Mutations in a minibinder against a Paenibacillus DUF4280 domain-containing protein

The target is a DUF4280 domain-containing protein from Paenibacillus.

Target sequence: MSSIGAIISLISAGLFAEAETYVVRGAELTCSEGTYPTSLNLPRSHGVYIKEKSVMNTTDCVVEKNIGLFGFCKKTGTVCQPELCGIWSKGKKDLLIDEHPALVDSANLTCVLGGIISIAKNGGQE

Starting binder: NKKLLKKKFKKAKKFAKKNNLKDWILALKPIKDDKVLMVMKFVFKNGEILIEEEEVDKKDVEYEQ

Predicted complex (target, then binder):
């Protein structure tokens, strides 16, 4: 065992107490106006892992990098072409990953075209 | 293969199974241009937490981009 400068057990306990709500790479996303779920992608890990799975943050909301297509869009009548407003709506404020809150599965994203994107499966519990 | 991160994942997974841990986390915190602090946190079912920290070279913990 290397020498341990273990100082922040309180923050660590908070992180673990909410581990079931954190969103990791491979989470399943749905759009309220879409016909098909898609995976939440993370090409390069932020360097935080729960049981080997890379934890996402609230800025992991870039089309084609993190977020794919949701099939057919009922609002536009065409194939999904997401245009997202802002960042994920919720994160763990006392756990910063790349200076942004860790993403939690109660978060959503708004598409300018009228859809609400939700996290159906956070990828870490199953 | 000598990827340090994979070796640490393997050891952590074995430790977690052997001790029936509730969970475990590994975090990489940049310290300097070429150094990273690797923090591992092991959560026991009784609520106790074991924290291990190790300074490692950044190149040894890089993975796919």
């Amino acid at each position: 065992m290397s020498s341990i400068g273990a100082i922040i057990s309180l923050i660590s306990a908070g992180l673990f107490a909410e581990a079931e709500t954190y969103v990791v790479r491979g989470a399943e996303l749905t759009c309220s106006e879409g016909t098909y779920p898609t995976s939440l992608n993370l090409p390069r890990s932020h360097g935080v892992y729960i049981k080997e799975k890379s934890v996402m943050n609230t800025t992991d909301c870039v089309v084609e990098k993190n977020i794919g297509l949701f099939g057919f869009c009922k609002k536009t009548g065409t194939v999904c072409q997401p245009e997202l407003c802002g960042i994920w709506s919720k994160g763990k404020k006392d756990l910063l990953i790349d200076e942004h809150p860790a993403l939690v599965d109660s978060a959503n994203l708004t598409c300018v075209l009228g859809g609400i994107i939700s996290i159906a499966k956070n990828g870490g519990q199953e | 293969n000598k990827k340090l991160l994979k070796k640490k994942f393997k050891k952590a997974k074995k430790f977690a199974k052997k001790n029936n841990l509730k969970d475990w986390i590994l975090a990489l915190k940049p310290i300097k241009d070429d150094k990273v602090l690797m923090v591992m946190k092991f959560v026991f079912k009784n609520g106790e937490i074991l924290i291990e920290e190790e300074e490692v070279d950044k190149k040894d913990v890089e993975y796919e981009q």

All structures and outcomes here are computed predictions, and none has been tested experimentally.

The first mutant has tryptophan in place of the binder's Leu26 and tyrosine in place of its Phe42. It is predicted to bind far more weakly than the starting design, which remains the reference. Leu26, on strand 1, lies against target Tyr49 and shares a backbone hydrogen bond with it, while Phe42 on strand 2 makes no lasting contact. The mutant cannot be placed reliably on the target, so the cause is uncertain.

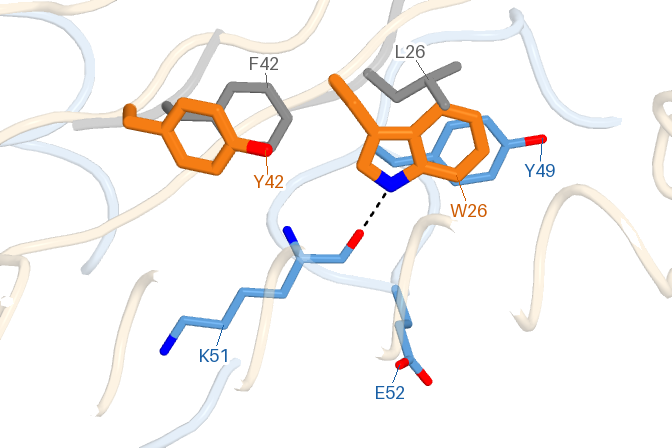
Tryptophan in place of Leu26 and tyrosine in place of Phe42, with old side chains gray, new ones orange, and target Tyr49, Lys51 and Glu52 blue. Throughout, dashed lines are the polar contacts of just the one model drawn; the text counts only contacts that most of the models share.

With arginine in place of Lys13, on helix 1, predicted affinity rises, and this mutant becomes the reference. Both residues form a salt bridge with target Glu52. Arginine gives up lysine's packing there, but its broad guanidinium group may pair better with the carboxylate.

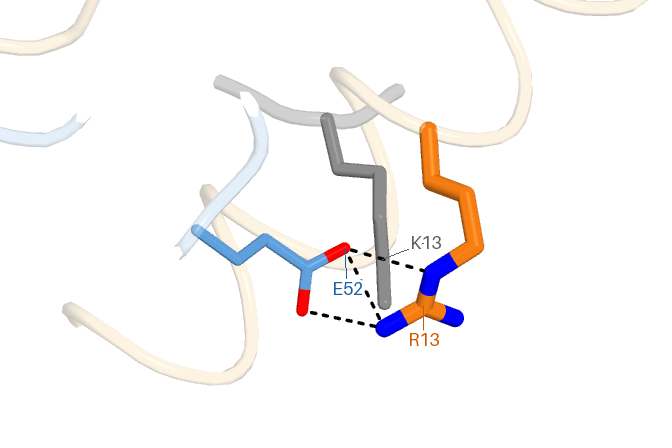
Arginine in place of Lys13, with target Glu52.

Tyrosine in place of both Trp24 and Ile25, with isoleucine in place of Glu53, is inferior by the score. On strand 1, Tyr24 keeps the backbone bond to target Lys51 and adds a hydrogen bond to target Glu52, while position 25 trades target Leu15 and Phe16 for Ala19 and Ile50. Ile53 on strand 3 meets target Ile7. The binder shifts and its Val43 also leaves Phe16, so uncovering that ring may outweigh the new contacts.

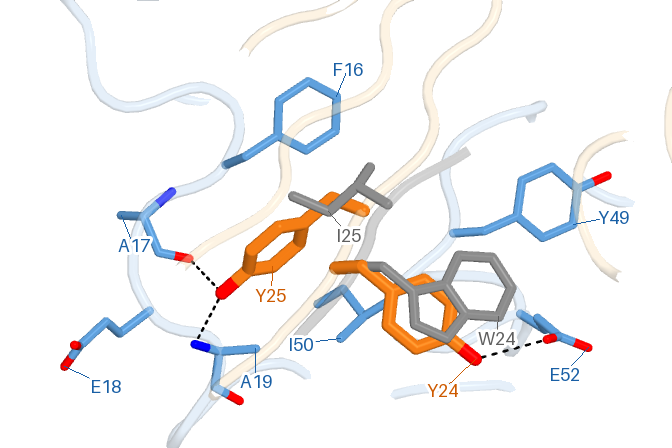
Tyrosines in place of Trp24 and Ile25, with target Phe16, Ala19, Ile50 and Glu52.

A mutant with glutamate in place of Lys22, isoleucine in place of Pro30 and arginine in place of Tyr63 is expected to be a much weaker binder. The first two sites hardly engage the target, but Tyr63, in the binder's terminal loop, rests along target Arg44 to Gly47. Arginine there might repel Arg44, though no dependable pose is available to support this.

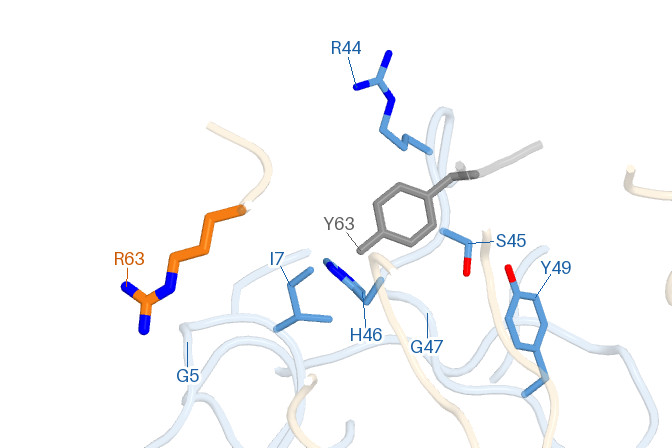
Arginine in place of Tyr63, overlaid on the reference pose, with target Arg44, Ser45, His46 and Gly47.

With glutamine in place of Ala27 and isoleucine in place of Pro30, predicted affinity falls sharply. Ala27 on strand 1 only grazes target Gly47 and Val48, whereas glutamine presses against Val48 and hydrogen-bonds to the backbone of target Leu96. Position 30 stays out of contact, and binder Glu64 loses its salt bridge to target Arg25. Crowding at 27 or the loss of proline's rigidity could be responsible.

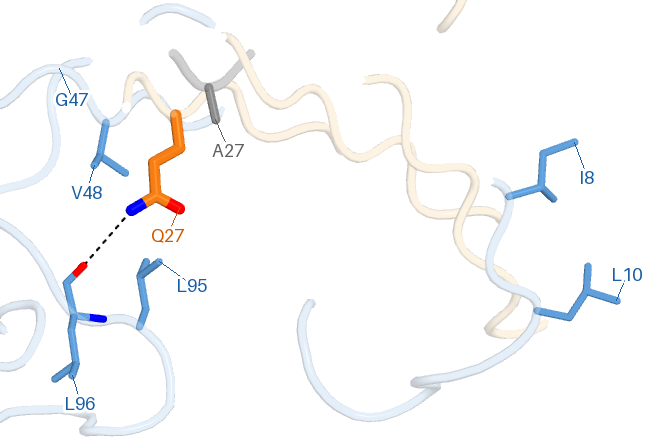
Glutamine in place of Ala27, with target Gly47, Val48 and Leu96.

Lysine in place of Arg13, together with proline in place of Glu64, gives a mutant predicted to bind worse. Lys13 still pairs with target Glu52. Pro64 sits against target Ser45 and Tyr49 but cannot replace glutamate's bonds to target Arg25 and Ser54. Binder Gln65 gains a backbone hydrogen bond to Arg25, while binder Leu28 loses its packing against target Gly47.

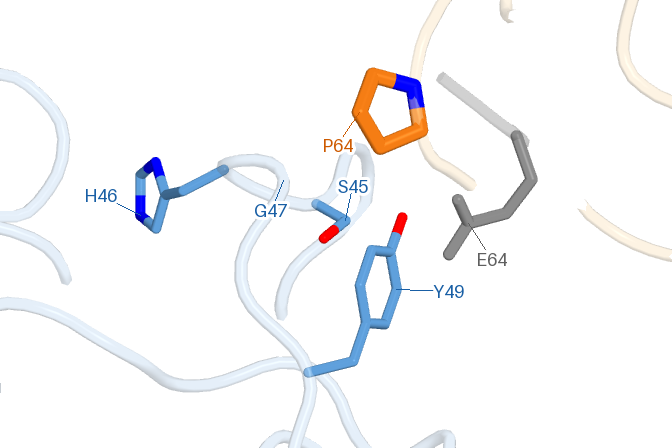
Proline in place of Glu64, with the old binder overlaid on the new pose beside target Ser45 and Tyr49.

Proline in place of Tyr63, with isoleucine in place of Glu64, is superior by the score and gives the new reference. The contacts do not readily explain this: Pro63 drops tyrosine's packing, and Ile64 merely brushes target Arg44, Ser45 and Tyr49. The binder shifts and its Gln65 gains a backbone hydrogen bond to target Arg25, so the loop may settle more comfortably.

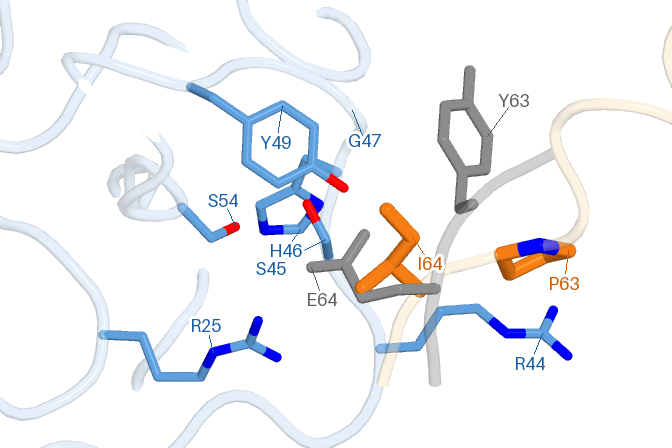
Proline in place of Tyr63 and isoleucine in place of Glu64, with target Arg25, Arg44, Ser45 and Tyr49.

The next mutant has tyrosine in place of Leu26, isoleucine in place of Glu53 and glutamate in place of Pro63, and is predicted to bind far worse. Of the replaced residues, only Leu26 holds the target steadily, through its backbone bond to target Tyr49. That makes the ring at 26 a suspect, but the mutant's position is too uncertain to tell.

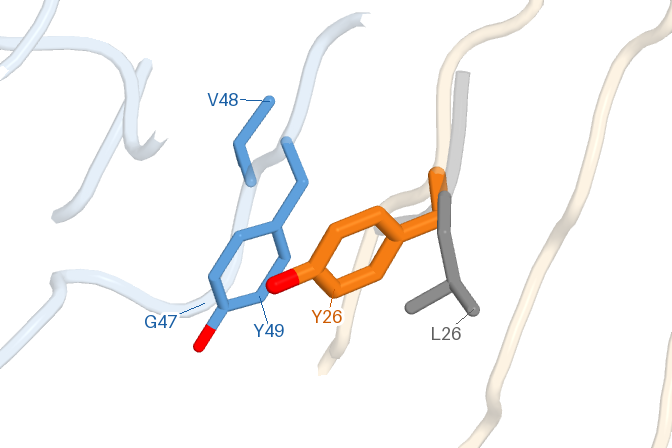
Tyrosine in place of Leu26, overlaid on the reference pose, with target Gly47, Val48 and Tyr49.

With tyrosine in place of Leu26 and glutamine in place of Leu28, predicted affinity falls steeply. Both backbone bonds survive and Tyr26 leans on target Tyr49, but Gln28 lacks leucine's packing against target Gly47. The binder moves, and its Glu62 takes over from its Gln65 at target Arg25. Backbone pairing alone appears insufficient without well-fitting side chains.

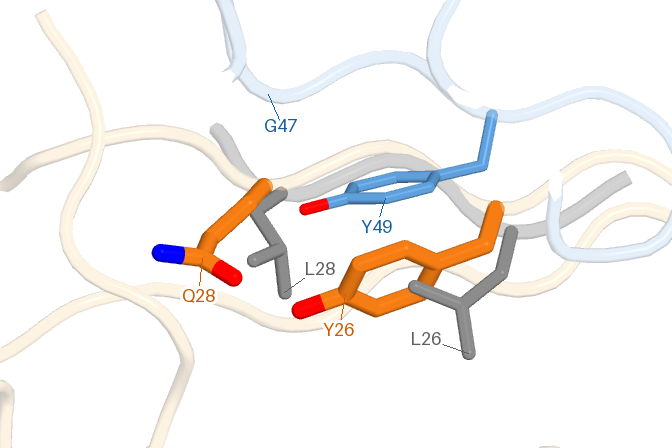
Tyrosine in place of Leu26 and glutamine in place of Leu28, with target Gly47 and Tyr49.

Tyrosine in place of Phe42 and phenylalanine in place of Glu53 are expected to make a weaker binder. Position 42 remains off the interface, while Phe53 reaches target Ile7 and the pose changes. The shift, or an effect of the new hydroxyl on the binder's fold, may cost more than the hydrophobic contact provides.

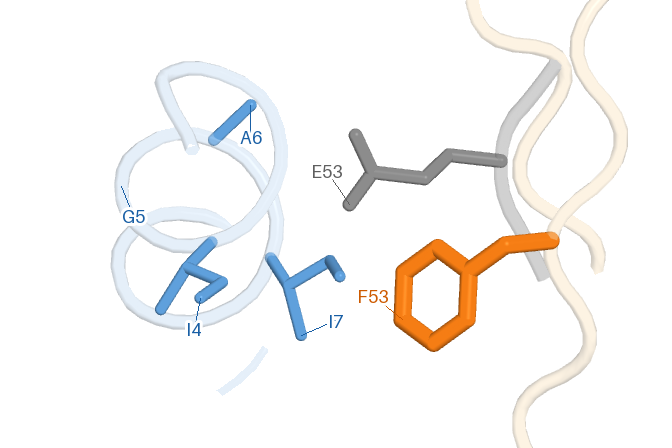
Phenylalanine in place of Glu53, with target Ile4 and Ile7.

A mutant with isoleucine in place of Lys29, leucine in place of Met38 and phenylalanine in place of Lys41 is predicted to bind more tightly, and becomes the reference. Position 29 on strand 1 moves from target Ile8 to Ile7. On strand 2, Lys41 only skims target Ser12 and Ala13, whereas Phe41 covers target Ile8, Ile11 and Leu15; position 38 has no steady contact either way. Nonpolar side chains probably suit this greasy target helix better than lysines do, though no single mutation can be credited.

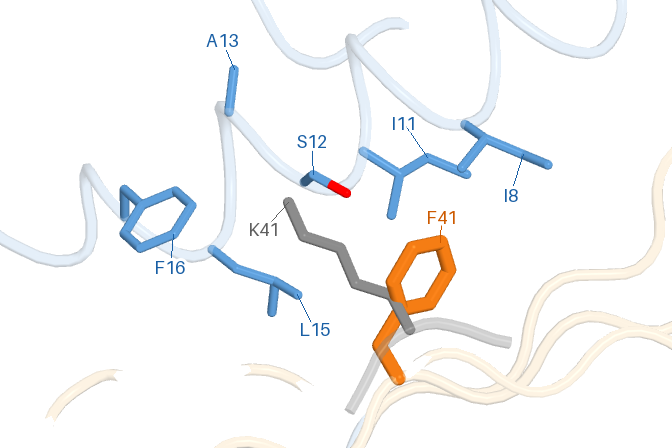
Phenylalanine in place of Lys41, with target Ile8, Ile11 and Leu15.

Glycine in place of Leu28 is far inferior by the score. The backbone bond to target Gly47 persists, but the packing there disappears. In the binder's loop, Pro63 replaces Ile64 against target Ser45, and Gln65 releases target Arg25. This lone mutation shows that leucine matters, probably by covering Gly47 and keeping the strand firmer than glycine can.

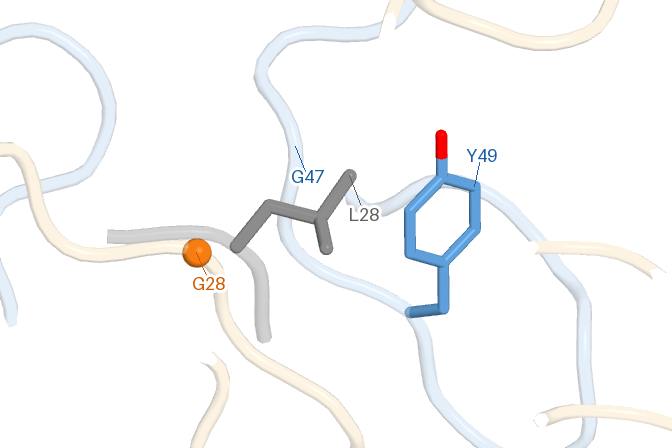
Glycine in place of Leu28, with target Gly47 and Tyr49.

With tyrosine in place of Val36 and methionine in place of Ile64, predicted affinity rises, and both mutations enter the reference. Position 36 on strand 2 has no stable target contact before or after. Ile64 rests on target Ser45, while Met64 also forms a backbone bond with it and reaches target Gly47. An unbranched side chain may let the loop lie closer, although Tyr36 could help indirectly.

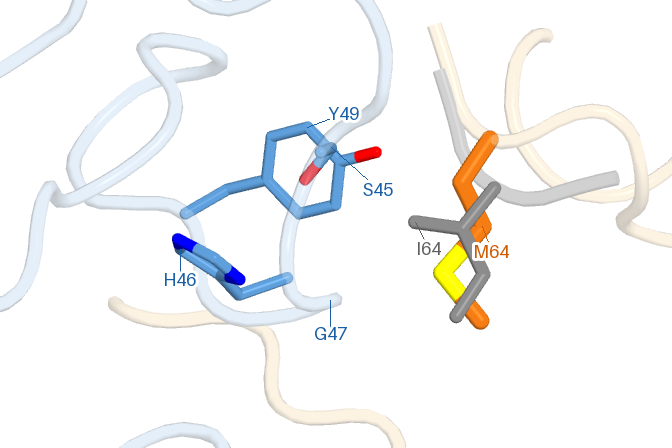
Methionine in place of Ile64, with target Ser45 and Gly47.

Lysine in place of Arg13 and tyrosine in place of Trp24 leave predicted affinity about the same, so the reference stands. The salt bridge to target Glu52 fades, but Tyr24 hydrogen-bonds to that glutamate, keeping tryptophan's packing and the backbone bond to target Lys51. Binder Ile29 also picks up target Ile8. Gains and losses may cancel.

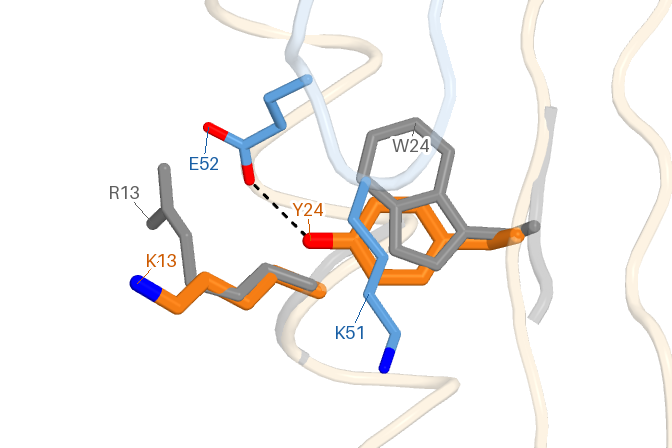
Lysine in place of Arg13 and tyrosine in place of Trp24, with target Lys51 and Glu52.

Glutamine in place of Lys22 is roughly level by the score and is not kept. Either residue, early in strand 1, makes only glancing contact with target Lys51. Packing along the target's hydrophobic helix is reshuffled, with no evident net effect.

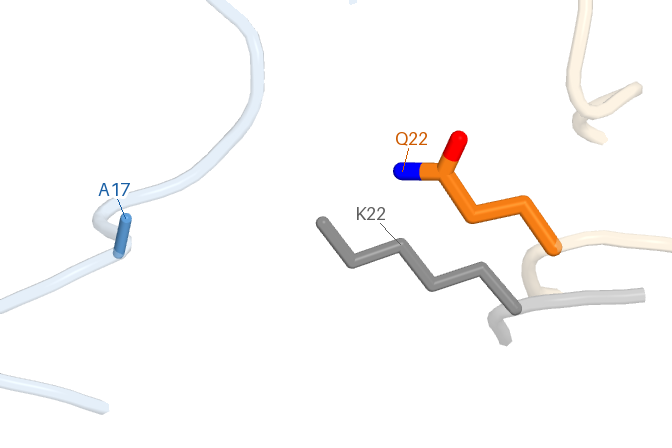
Glutamine in place of Lys22, with target Ala17.

With leucine in place of Phe9 and glutamate in place of Leu26, the binder is predicted to bind much more weakly. In the reference, both Phe9 on helix 1 and Leu26 lie against target Tyr49, and Phe9 also meets target Glu52. No trustworthy pose emerges, but shrinking one residue and charging the other plausibly spoils the nonpolar cover over that tyrosine.

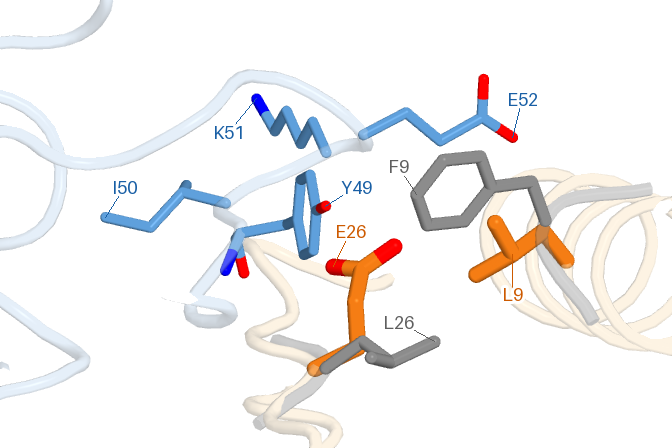
Leucine in place of Phe9 and glutamate in place of Leu26, with target Tyr49 and Glu52.

Isoleucine in place of Leu26, with lysine in place of Ala27, is expected to give a far weaker binder. Ile26 retains the contacts with target Tyr49. Lys27, like glutamine earlier, reaches target Val48 and the Leu96 backbone, while the binder shifts and its Leu37 leaves target Ile4. A long side chain at 27 may act as a wedge, though neither mutant tests this alone.

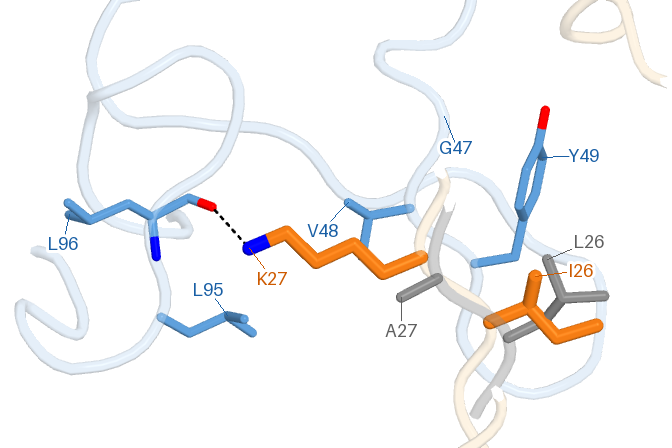
Isoleucine in place of Leu26 and lysine in place of Ala27, with target Val48, Tyr49 and Leu96.

A mutant with valine in place of Leu5 and arginine in place of Met64 is predicted to bind about as well as the reference, which stays. The shorter Val5, on helix 1, no longer reaches target Tyr49. Arg64 runs along target Arg44, Ser45 and His46 and hydrogen-bonds to the Ser45 backbone, perhaps offsetting both that loss and the nearby positive charge of Arg44.

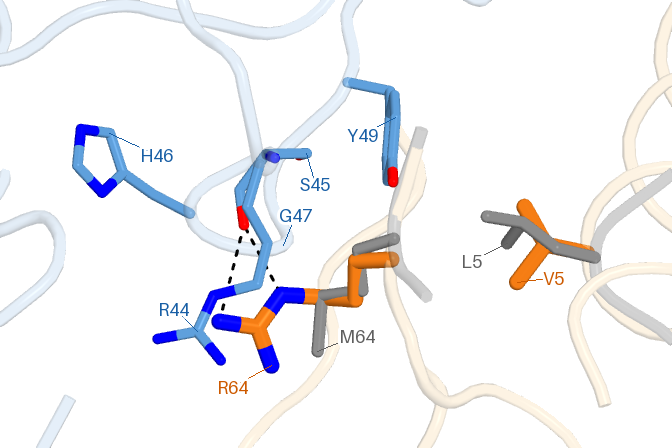
Valine in place of Leu5 and arginine in place of Met64, with target Arg44, Ser45, His46 and Tyr49.

With phenylalanine in place of Leu5 and lysine in place of Ile29, predicted affinity falls. Phe5 still contacts target Tyr49, but Lys29 abandons target Ile4 and Ile7, and binder Leu28 stops packing against target Gly47. Lost hydrophobic contact is a likely cause, although the larger ring at 5 may contribute.

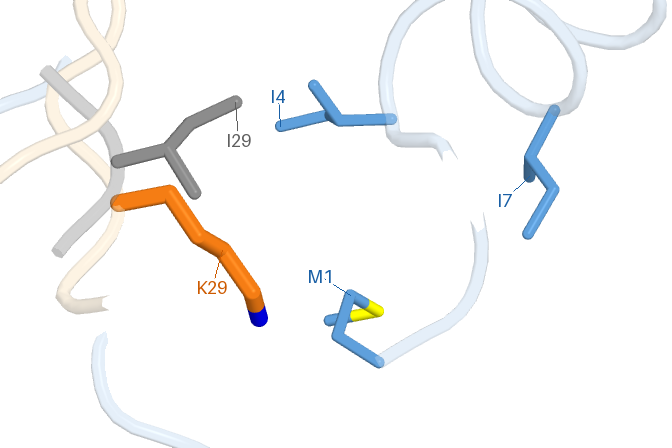
Lysine in place of Ile29, with target Ile4 and Ile7.

The best design overall is the reference carrying Arg13, Ile29, Tyr36, Leu38, Phe41, Pro63 and Met64. It is predicted to bind far more tightly than the starting design, and its interface is modelled with confidence.

Final binder: NKKLLKKKFKKARKFAKKNNLKDWILALIPIKDDKYLLVMFFVFKNGEILIEEEEVDKKDVEPMQ

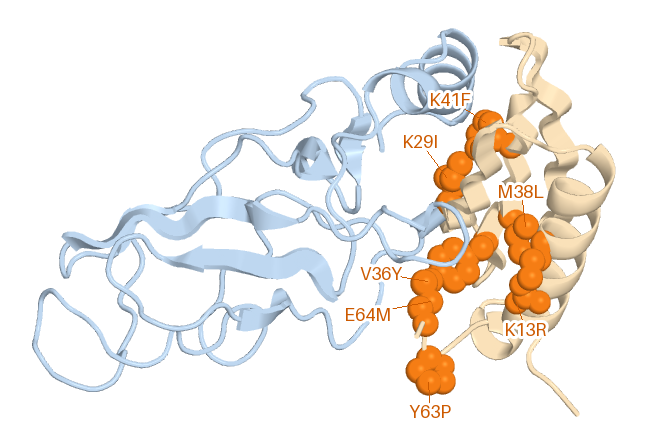
The final complex, with the target pale blue, the binder pale orange and side chains that differ from the start as orange spheres.

The predictions favor a binder whose first strand pairs through positions 24, 26 and 28 with the backbone of target Lys51, Tyr49 and Gly47. They favor leucine at 26 and 28, apparently a small residue at 27, and an aromatic ring at 24, where tyrosine seems tolerated. On the binder's helix, Leu5 and Phe9 cover target Tyr49, and arginine at 13 is the preferred partner for target Glu52. The target's Ile4, Ile7, Ile8, Ile11 and Phe16 suit hydrophobic partners, here binder Ile25, Ile29, Leu37 and Phe41. In the binder's loop, a long, flexible residue at 64 follows target Ser45, while Gln65 bonds to target Arg25.

The clearest thing to avoid in the binder is glycine at 28. Combined mutations also argue against aromatic or charged residues at 26, long side chains at 27, glutamine at 28 and lysine facing the target's hydrophobic helix. Extra contacts alone are no guide, since every mutant with a hydrophobic residue at binder position 53 is predicted to bind worse, even when it reaches target Ile7.